# Shaping a nanobody to a bacterial anti-sigma factor antagonist

The site on this bacterial anti-sigma factor antagonist poses a problem of mixed chemistry. Its largely helical surface sets nonpolar side chains beside long, charged ones, so a binder must bury the former without leaving the latter cut off from both water and a partner.

Target sequence: MDFKIEKSDGTARVVILESRIDVGNAERFKKILADCTKKGHYDVVVDLRNVEFMDSSGLGALVFGLREIKHRHGELKVSGLSKHVSSMFKVTRLDRIFKIV

Starting nanobody: QVQLVESGGGLVQAGGSLRLSCAASGRSIEFYNMGWFRQAPGKEREFVAAIRFIGSSTYYADSVKGRFTISRDNAKNTVYLQMNSLKPEDTAVYYCAASDELSSSPEPPSSYNYWGQGTQVTVSS

This is the structural model for those sequences.
């Protein structure tokens, strides 16, 4: 999975460079998110600006990342939701779980 | 690892009420699906009730609908089972369970990864 980390004022912005997050890369996405606190990142924004498609595997990976970061007393937010991904958040009610910035 | 400890069991007369508590530790239950199961002597563990973390949707076995209510208090990291109009057939060990899977079915025991040790409920006639 292609991604980059942009750091600013104690915030780590994880910019996903893939256009899709699905069963093919969801496990790699989980690992990226779980590793954030191991790398000293506790205020995390997952930037999905390039992501045009996300299925249940991708959504599950986000919830997994949220649980792992919260367990270590961090915060995980999401940004850059496309129309499709925003619709998936609303249908699954994940827009009520994640802070969208 | 989430650890689950049930309490509130005991002996009660038929028609009575009990409230079971499931105190969780190690992880916040805010992002877990939670369930209650029970097992009577010589029987398999059966589904009683579940509550999902998304939307707080609740599910009940037919045998307990209208009598039992599952709820959660995320601030106390605790799940409750309010049991009203108890019957002798409700006598069992009651288990709290948690699932870290987003989309699992609420009823099968195989959907749940974490289990408490159980609390005895005995309903006398």

All structures and binding effects described here come from computation, not from measurement. Residues are numbered sequentially along each chain, not by an antibody convention. Every mutation is in the nanobody, and each mutant is built from and compared with the best design so far, called the working design.

## The three binding loops

The first mutant combines F31→L in CDR1 with S56→G in CDR2. The starting nanobody has no reliable predicted binding mode, so neither old residue can be assigned contacts. The mutant ranks better and becomes the working design. L31 lies against target L66 and R67 and forms a backbone hydrogen bond with R67, while G56 makes no consistent contact. Leucine may fit here more easily than a rigid ring, but the contributions of the two mutations cannot be separated.

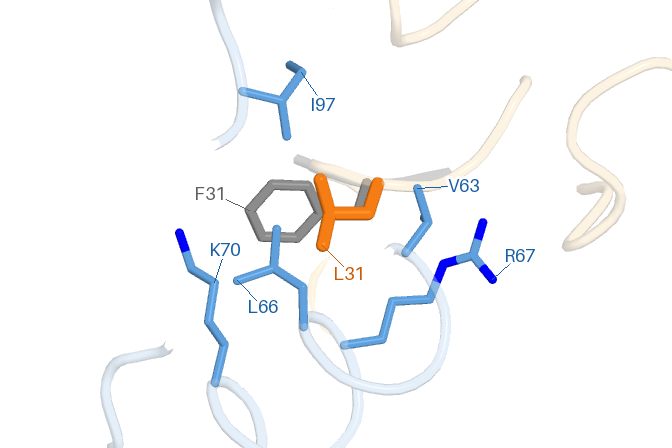
F31→L near target L66, R67 and K70, with the old side chain gray, the new one orange and target residues blue. Throughout, dashed lines are the polar contacts of just the one model drawn; a bond that most other predictions lack is treated as absent in the text.

In CDR3, L102→I changes the branching of a side chain that rests on target L59. The mutation is predicted to be neutral, and leucine stays. Isoleucine touches target V63 as well as L59, but exchanging nonpolar groups of equal size apparently offers no net gain.

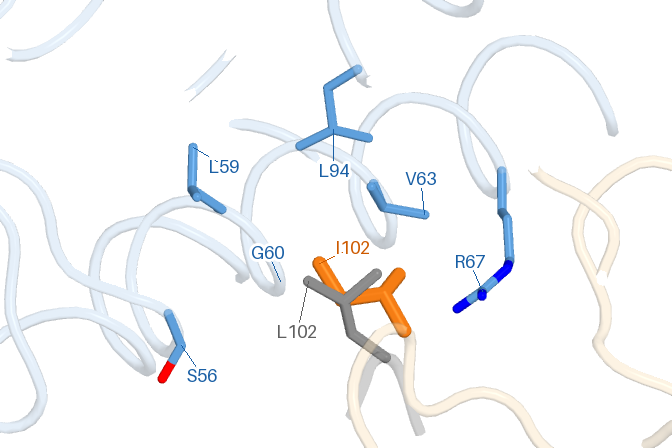
L102→I with target L59, V63 and L94.

G55→S in CDR2 is paired with D100→Y in CDR3. G55 grazes target R93, and D100 makes a backbone hydrogen bond with target R67. The pair is predicted to be tolerated, without benefit, and is not retained. S55 only brushes target R93 and R96. Y100 preserves the hydrogen bond, as is plausible for an interaction involving the main chain.

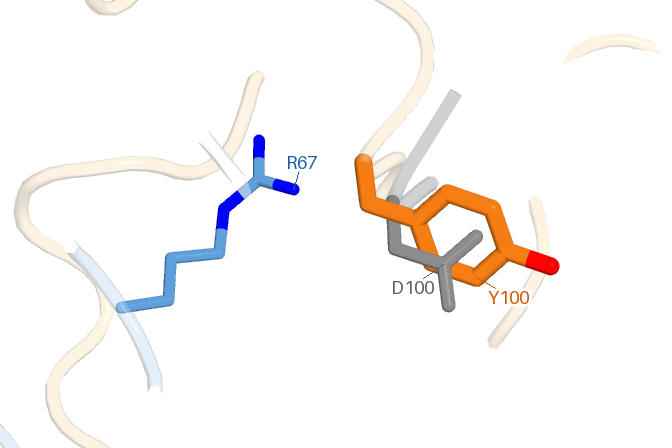
D100→Y beside target R67.

## CDR1 and the charged helix

R27→K alters a CDR1 residue that forms a salt bridge with target E68 and leans on target H71. The mutant ranks far worse, and the model can no longer place it with confidence. Positive charge alone is evidently insufficient. Arginine's flat guanidinium group reaches farther than lysine's amine and can both pair with a carboxylate and lie against a ring, which may be what this position requires.

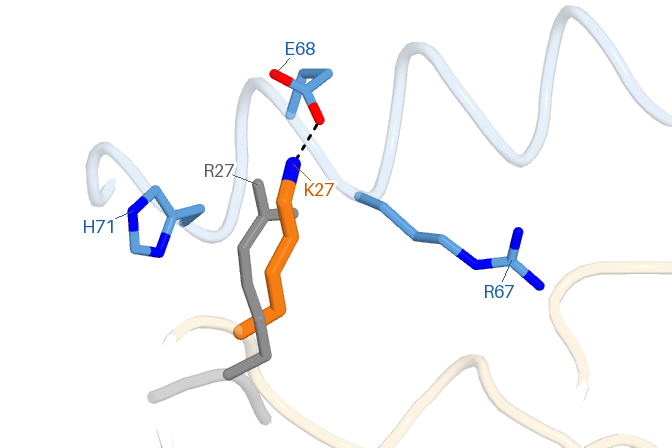
R27→K with target R67, E68 and H71.

The next mutant carries E30→K and D100→I. E30 is salt-bridged to target K70, while D100 has its backbone hydrogen bond with target R67. This combination is predicted to weaken binding and is set aside. K30 puts a positive charge close to target K70, whereas I100 keeps the hydrogen bond. New contacts, a backbone hydrogen bond from G26 to target H71 and packing of L102 on target G60, do not compensate. Repulsion in place of attraction is the likeliest cause, although E30→K is not tested alone.

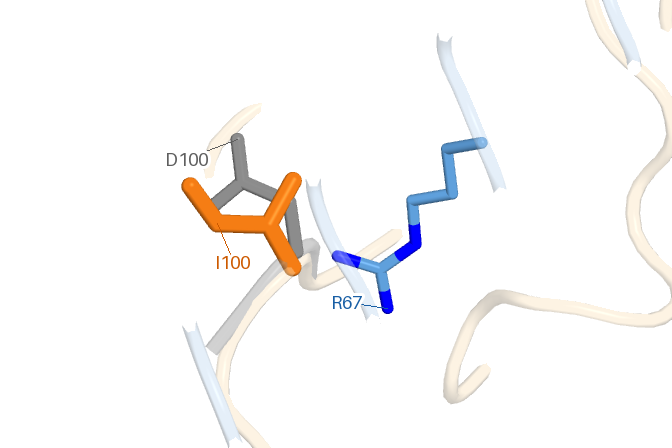
D100→I beside target R67.

L31→Y replaces the leucine that sits against target L66 and R67 and shares a backbone hydrogen bond with R67. The mutation is predicted to be severely deleterious. No dependable binding mode remains, as was also true with phenylalanine here in the starting sequence. Together these observations suggest that the space suits an aromatic ring poorly.

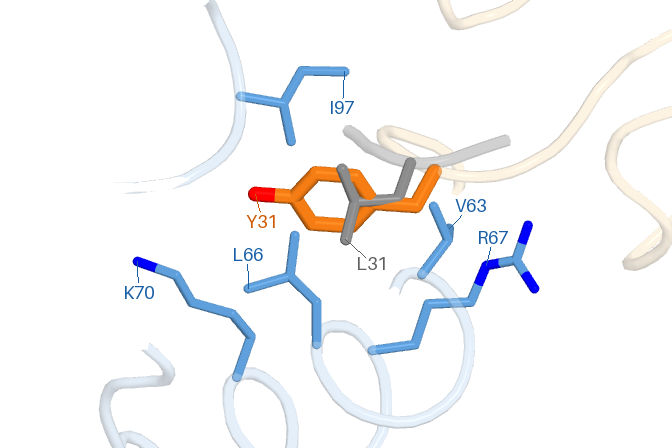
L31→Y among target V63, L66, R67 and K70.

D100→W, made on its own, changes the residue that has a backbone hydrogen bond with target R67. The mutant ranks about level with the working design, so aspartate stays. The bond persists and the indole adds no contact. Since it has now survived tyrosine, isoleucine and tryptophan, the interaction seems to depend little on the side chain at this position.

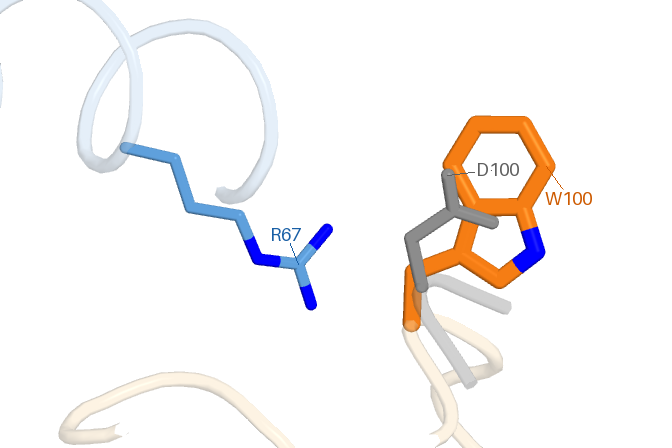
D100→W beside target R67.

L31→Y is next combined with F53→E in CDR2. L31 contacts target L66 and R67, and F53 rests on target I97. The mutant comes out far behind in the prediction, with no well-defined complex. A carboxylate would be a poor neighbor for isoleucine, but L31→Y alone already has this effect, so the result says little about position 53.

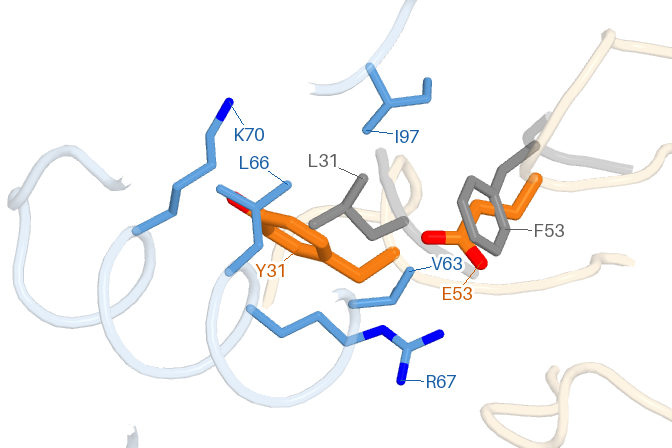
L31→Y and F53→E overlaid on the working design's pose, near target L66, R67 and I97.

## CDR2 and the flanks of CDR1

I54→V and G55→D change adjacent CDR2 residues. I54 lies against target R93 and I97, while G55 makes only glancing contact with R93. The pair is predicted to strengthen binding greatly, and this mutant becomes the working design. V54 keeps the contact with target R93 but gives up I97, and D55 both packs against R93 and forms a salt bridge with it. The new charge pair is the probable source of the gain, especially as neutral serine at 55 brought no evident benefit. The smaller valine may also help, and neither mutation is isolated.

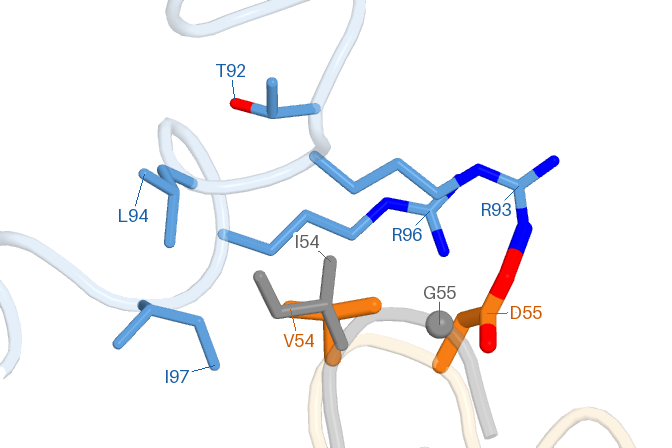
I54→V and G55→D with target T92, R93, R96 and I97.

R27→L substitutes a nonpolar side chain for the arginine that engages target E68 and H71. The mutant ranks worse and is dropped. L27 has no lasting contact with the target, and a new contact between L31 and target K70 does not make up the loss. This again suggests a need for arginine's combination of charge and shape. The contacts do not explain why leucine is less disruptive than lysine was in the earlier working design.

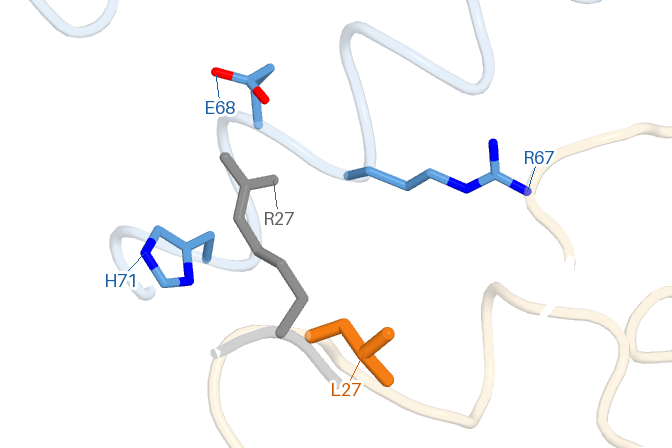
R27→L with target R67, E68 and H71.

E30→Y and Y32→T change both neighbors of L31. E30 pairs with target K70, and the ring of Y32 lies against target R67. Together they are predicted to be highly damaging, and the nanobody's placement becomes uncertain. Tyrosine cannot form the salt bridge, and threonine offers arginine much less surface than a ring does. Either loss, or both, could be responsible.

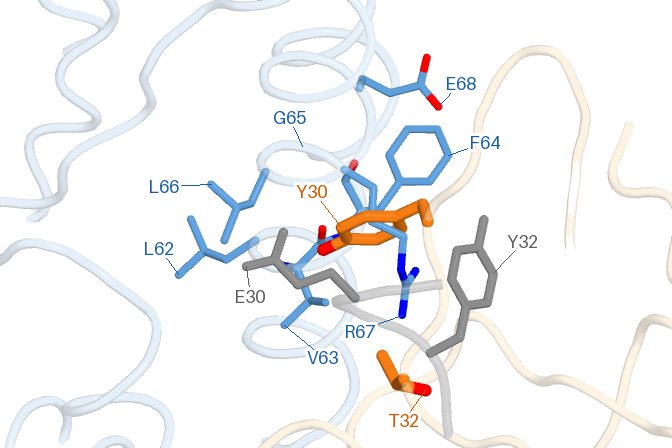
E30→Y and Y32→T overlaid on the working design's pose, near target V63, L66, R67 and E68.

Y32→F and F53→H each exchange one ring for another, at residues that touch target R67 and I97, respectively. The mutant ranks far below the working design and yields no trustworthy pose. Phenylalanine lacks tyrosine's hydroxyl, and histidine is a more polar partner for isoleucine than phenylalanine is. The cost cannot be apportioned, but preserving aromatic character at both positions is not enough.

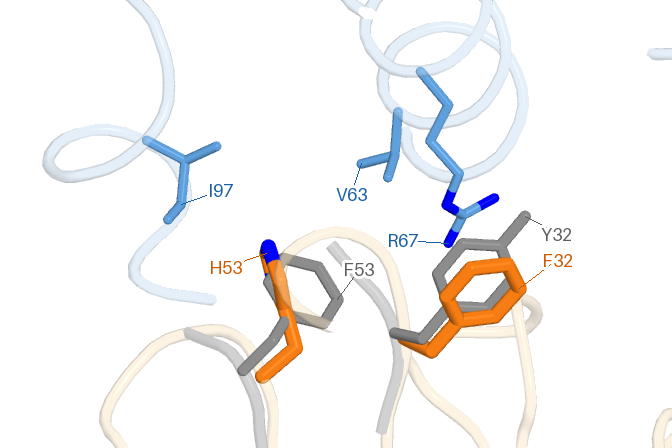
F53→H and Y32→F overlaid on the working design's pose, with target V63, R67 and I97.

Y32→K accompanies S57→T in CDR2. Y32 packs against target R67, whereas S57 has no regular contact with the target. The prediction puts this mutant far behind, without a settled binding mode. Suspicion falls mainly on position 32, where lysine removes the ring and could bring like charges together, though an effect of threonine on the loop is not excluded.

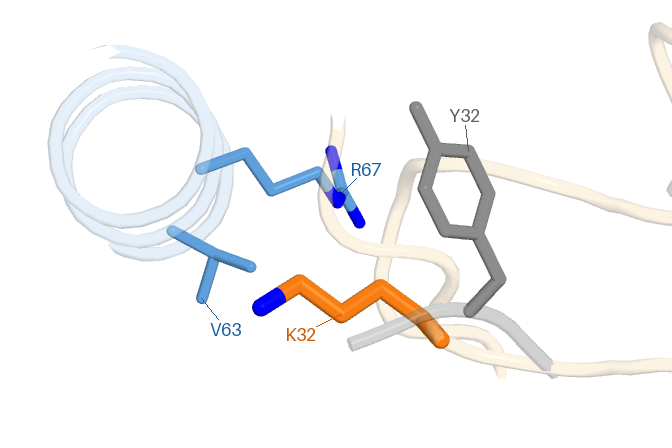
Y32→K overlaid on the working design's pose, near target V63 and R67.

## Packing around the target's arginines

V54→I restores the original residue next to D55 and comes with Y112→W in CDR3. V54 touches target R93, and Y112 makes no persistent contact. The pair is predicted to be deleterious and is not kept. I54 still touches target R93, and W112 remains unengaged. Elsewhere, L102 gains target V63 while F53 loses target I97. The extra carbon at 54 may displace its neighbor, but tryptophan could also act indirectly through CDR3.

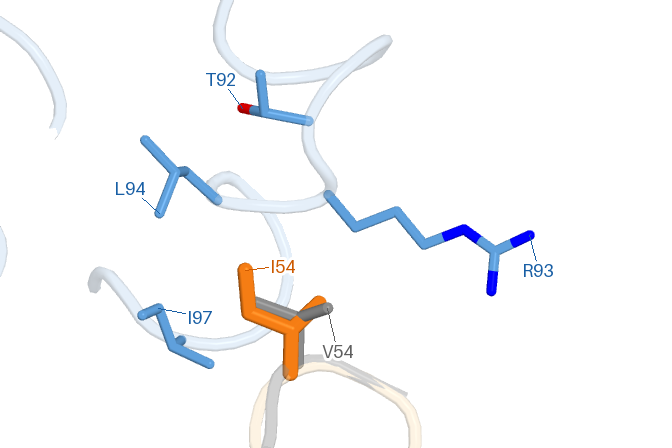
V54→I with target T92, R93, L94 and I97.

V54→W, alone, changes the same valine beside target R93. The mutation is predicted to weaken binding sharply. W54 lies against target T92 instead, F53 gains a contact with target V63, and the salt bridge between D55 and target R93 disappears. A bulky group here probably shifts CDR2 out of position, supporting the idea that the charge pair matters more than added nonpolar contact.

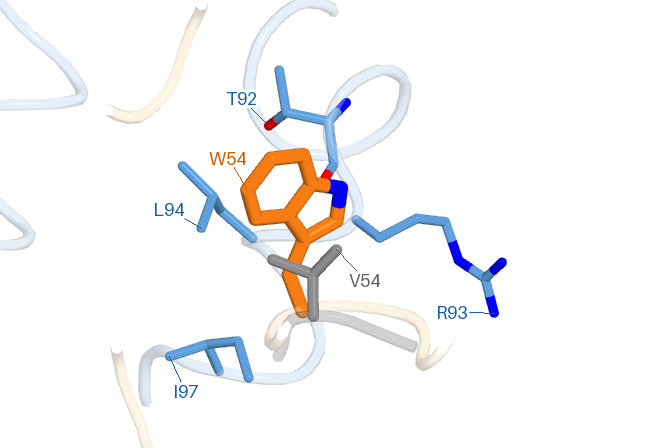
V54→W with target T92, R93, L94 and I97.

R27→K is now joined by L31→I. R27 engages target E68 and H71, and L31 contacts target L66 and R67. This mutant ranks far worse, with no credible pose. Isoleucine branches nearer the backbone and might fit differently, but R27→K had the same consequence by itself, so isoleucine cannot be judged here.

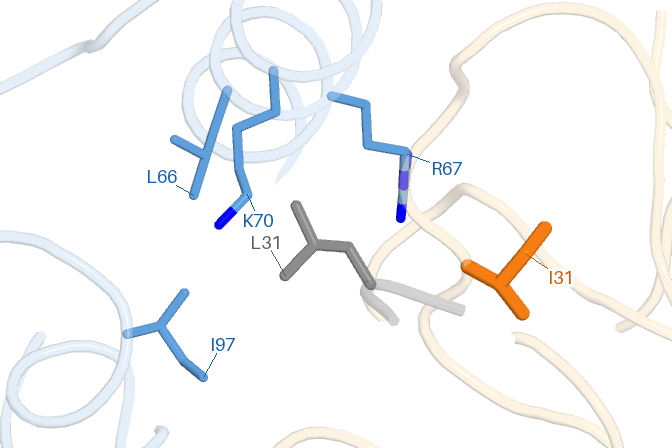
L31→I overlaid on the working design's pose, among target L66, R67, K70 and I97.

Y32→M and S57→G replace the ring on target R67 and the serine that has no stable target contact. They are predicted to be strongly deleterious, leaving the binding mode unresolved. Methionine lacks a flat face for arginine to lie on, and glycine may loosen CDR2. Every mutant lacking Y32 has fared very poorly, which suggests that tyrosine itself matters, although each carries a second mutation.

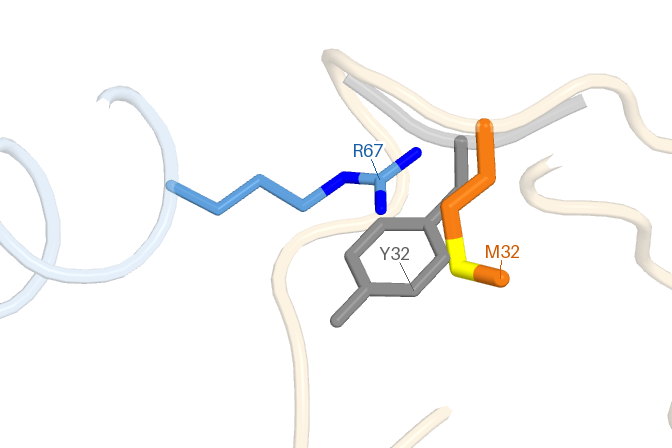
Y32→M beside target R67.

## CDR3 and the nonpolar patch

G26→A in CDR1 is combined with L102→S. G26 just skims target H71, and in the current working design L102 lies against target L59 and L94. The mutant falls far behind in the prediction and cannot be positioned reliably. Small, polar serine would leave those leucines poorly covered, a plausible cause, but alanine may also restrict the backbone next to R27.

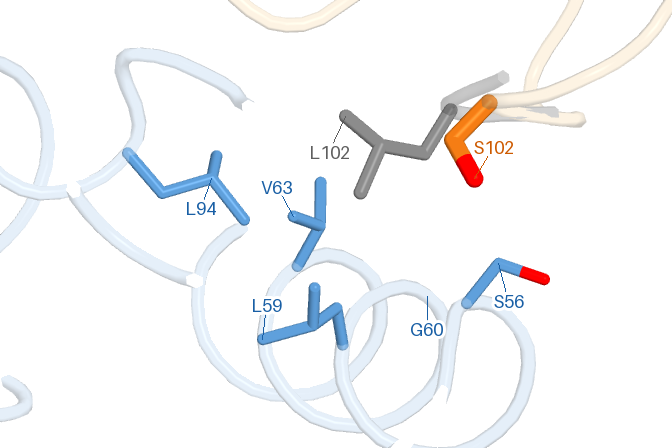
L102→S with target L59, G60, V63 and L94.

L102→F changes only the leucine that contacts target L59 and L94. The mutation is predicted to be advantageous and is carried forward. F102 keeps those contacts and extends to target G60, V63 and T92. Because target G60 has no side chain, it probably leaves a hollow that a ring fills better than leucine or isoleucine can.

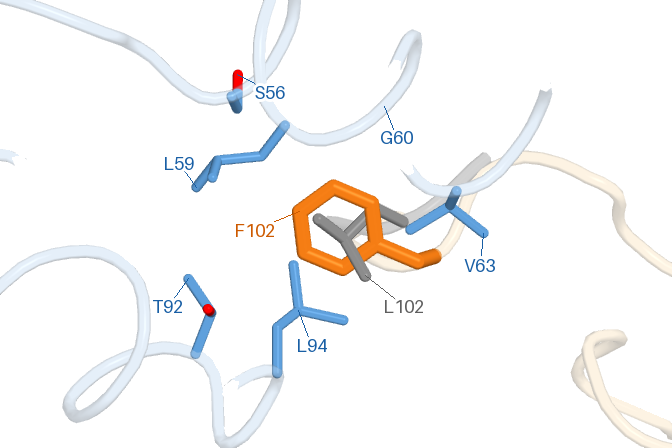
L102→F among target L59, G60, V63, T92 and L94.

## What the target asks of a binder

The best design overall carries F31→L, I54→V, G55→D, S56→G and L102→F. It ranks far better than the starting nanobody, and its interface is predicted with confidence.

Final sequence: QVQLVESGGGLVQAGGSLRLSCAASGRSIELYNMGWFRQAPGKEREFVAAIRFVDGSTYYADSVKGRFTISRDNAKNTVYLQMNSLKPEDTAVYYCAASDEFSSSPEPPSSYNYWGQGTQVTVSS

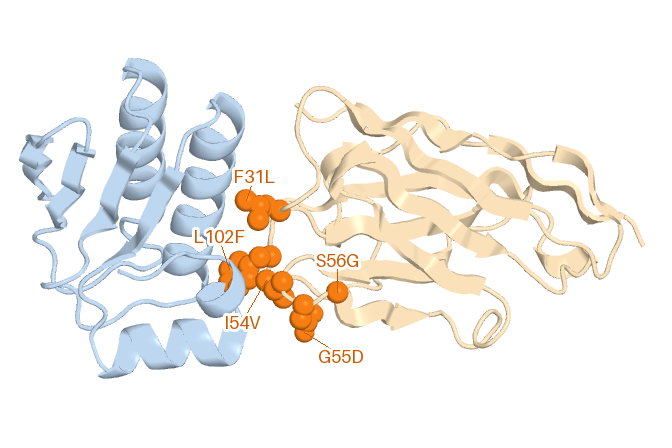
The final complex, with the target pale blue, the nanobody pale orange and side chains that differ from the start shown as orange spheres.

The predictions favor nonpolar packing supported by matched charges. On the nanobody, they favor arginine at 27 for target E68 and H71, glutamate at 30 for target K70, and aspartate at 55 for target R93, with a compact valine beside it at 54. For packing, they favor leucine at 31 against target L66 and R67, tyrosine at 32 against R67, phenylalanine at 53 against target I97, and phenylalanine at 102 over the patch around target L59, V63 and L94. Position 100 contributes a backbone hydrogen bond and appears permissive. The evidence for positions 30, 32, 53 and 55 comes only from paired mutations and is less certain.

The predictions argue against replacing R27, even with lysine, and against a ring at 31 or bulk at 54. More tentatively, they disfavor a positive charge at 30, any substitute for Y32, and polar residues at 53 or 102. Added size is predicted to help where it covers the target's nonpolar patch, and to hurt where it disturbs a neighboring salt bridge.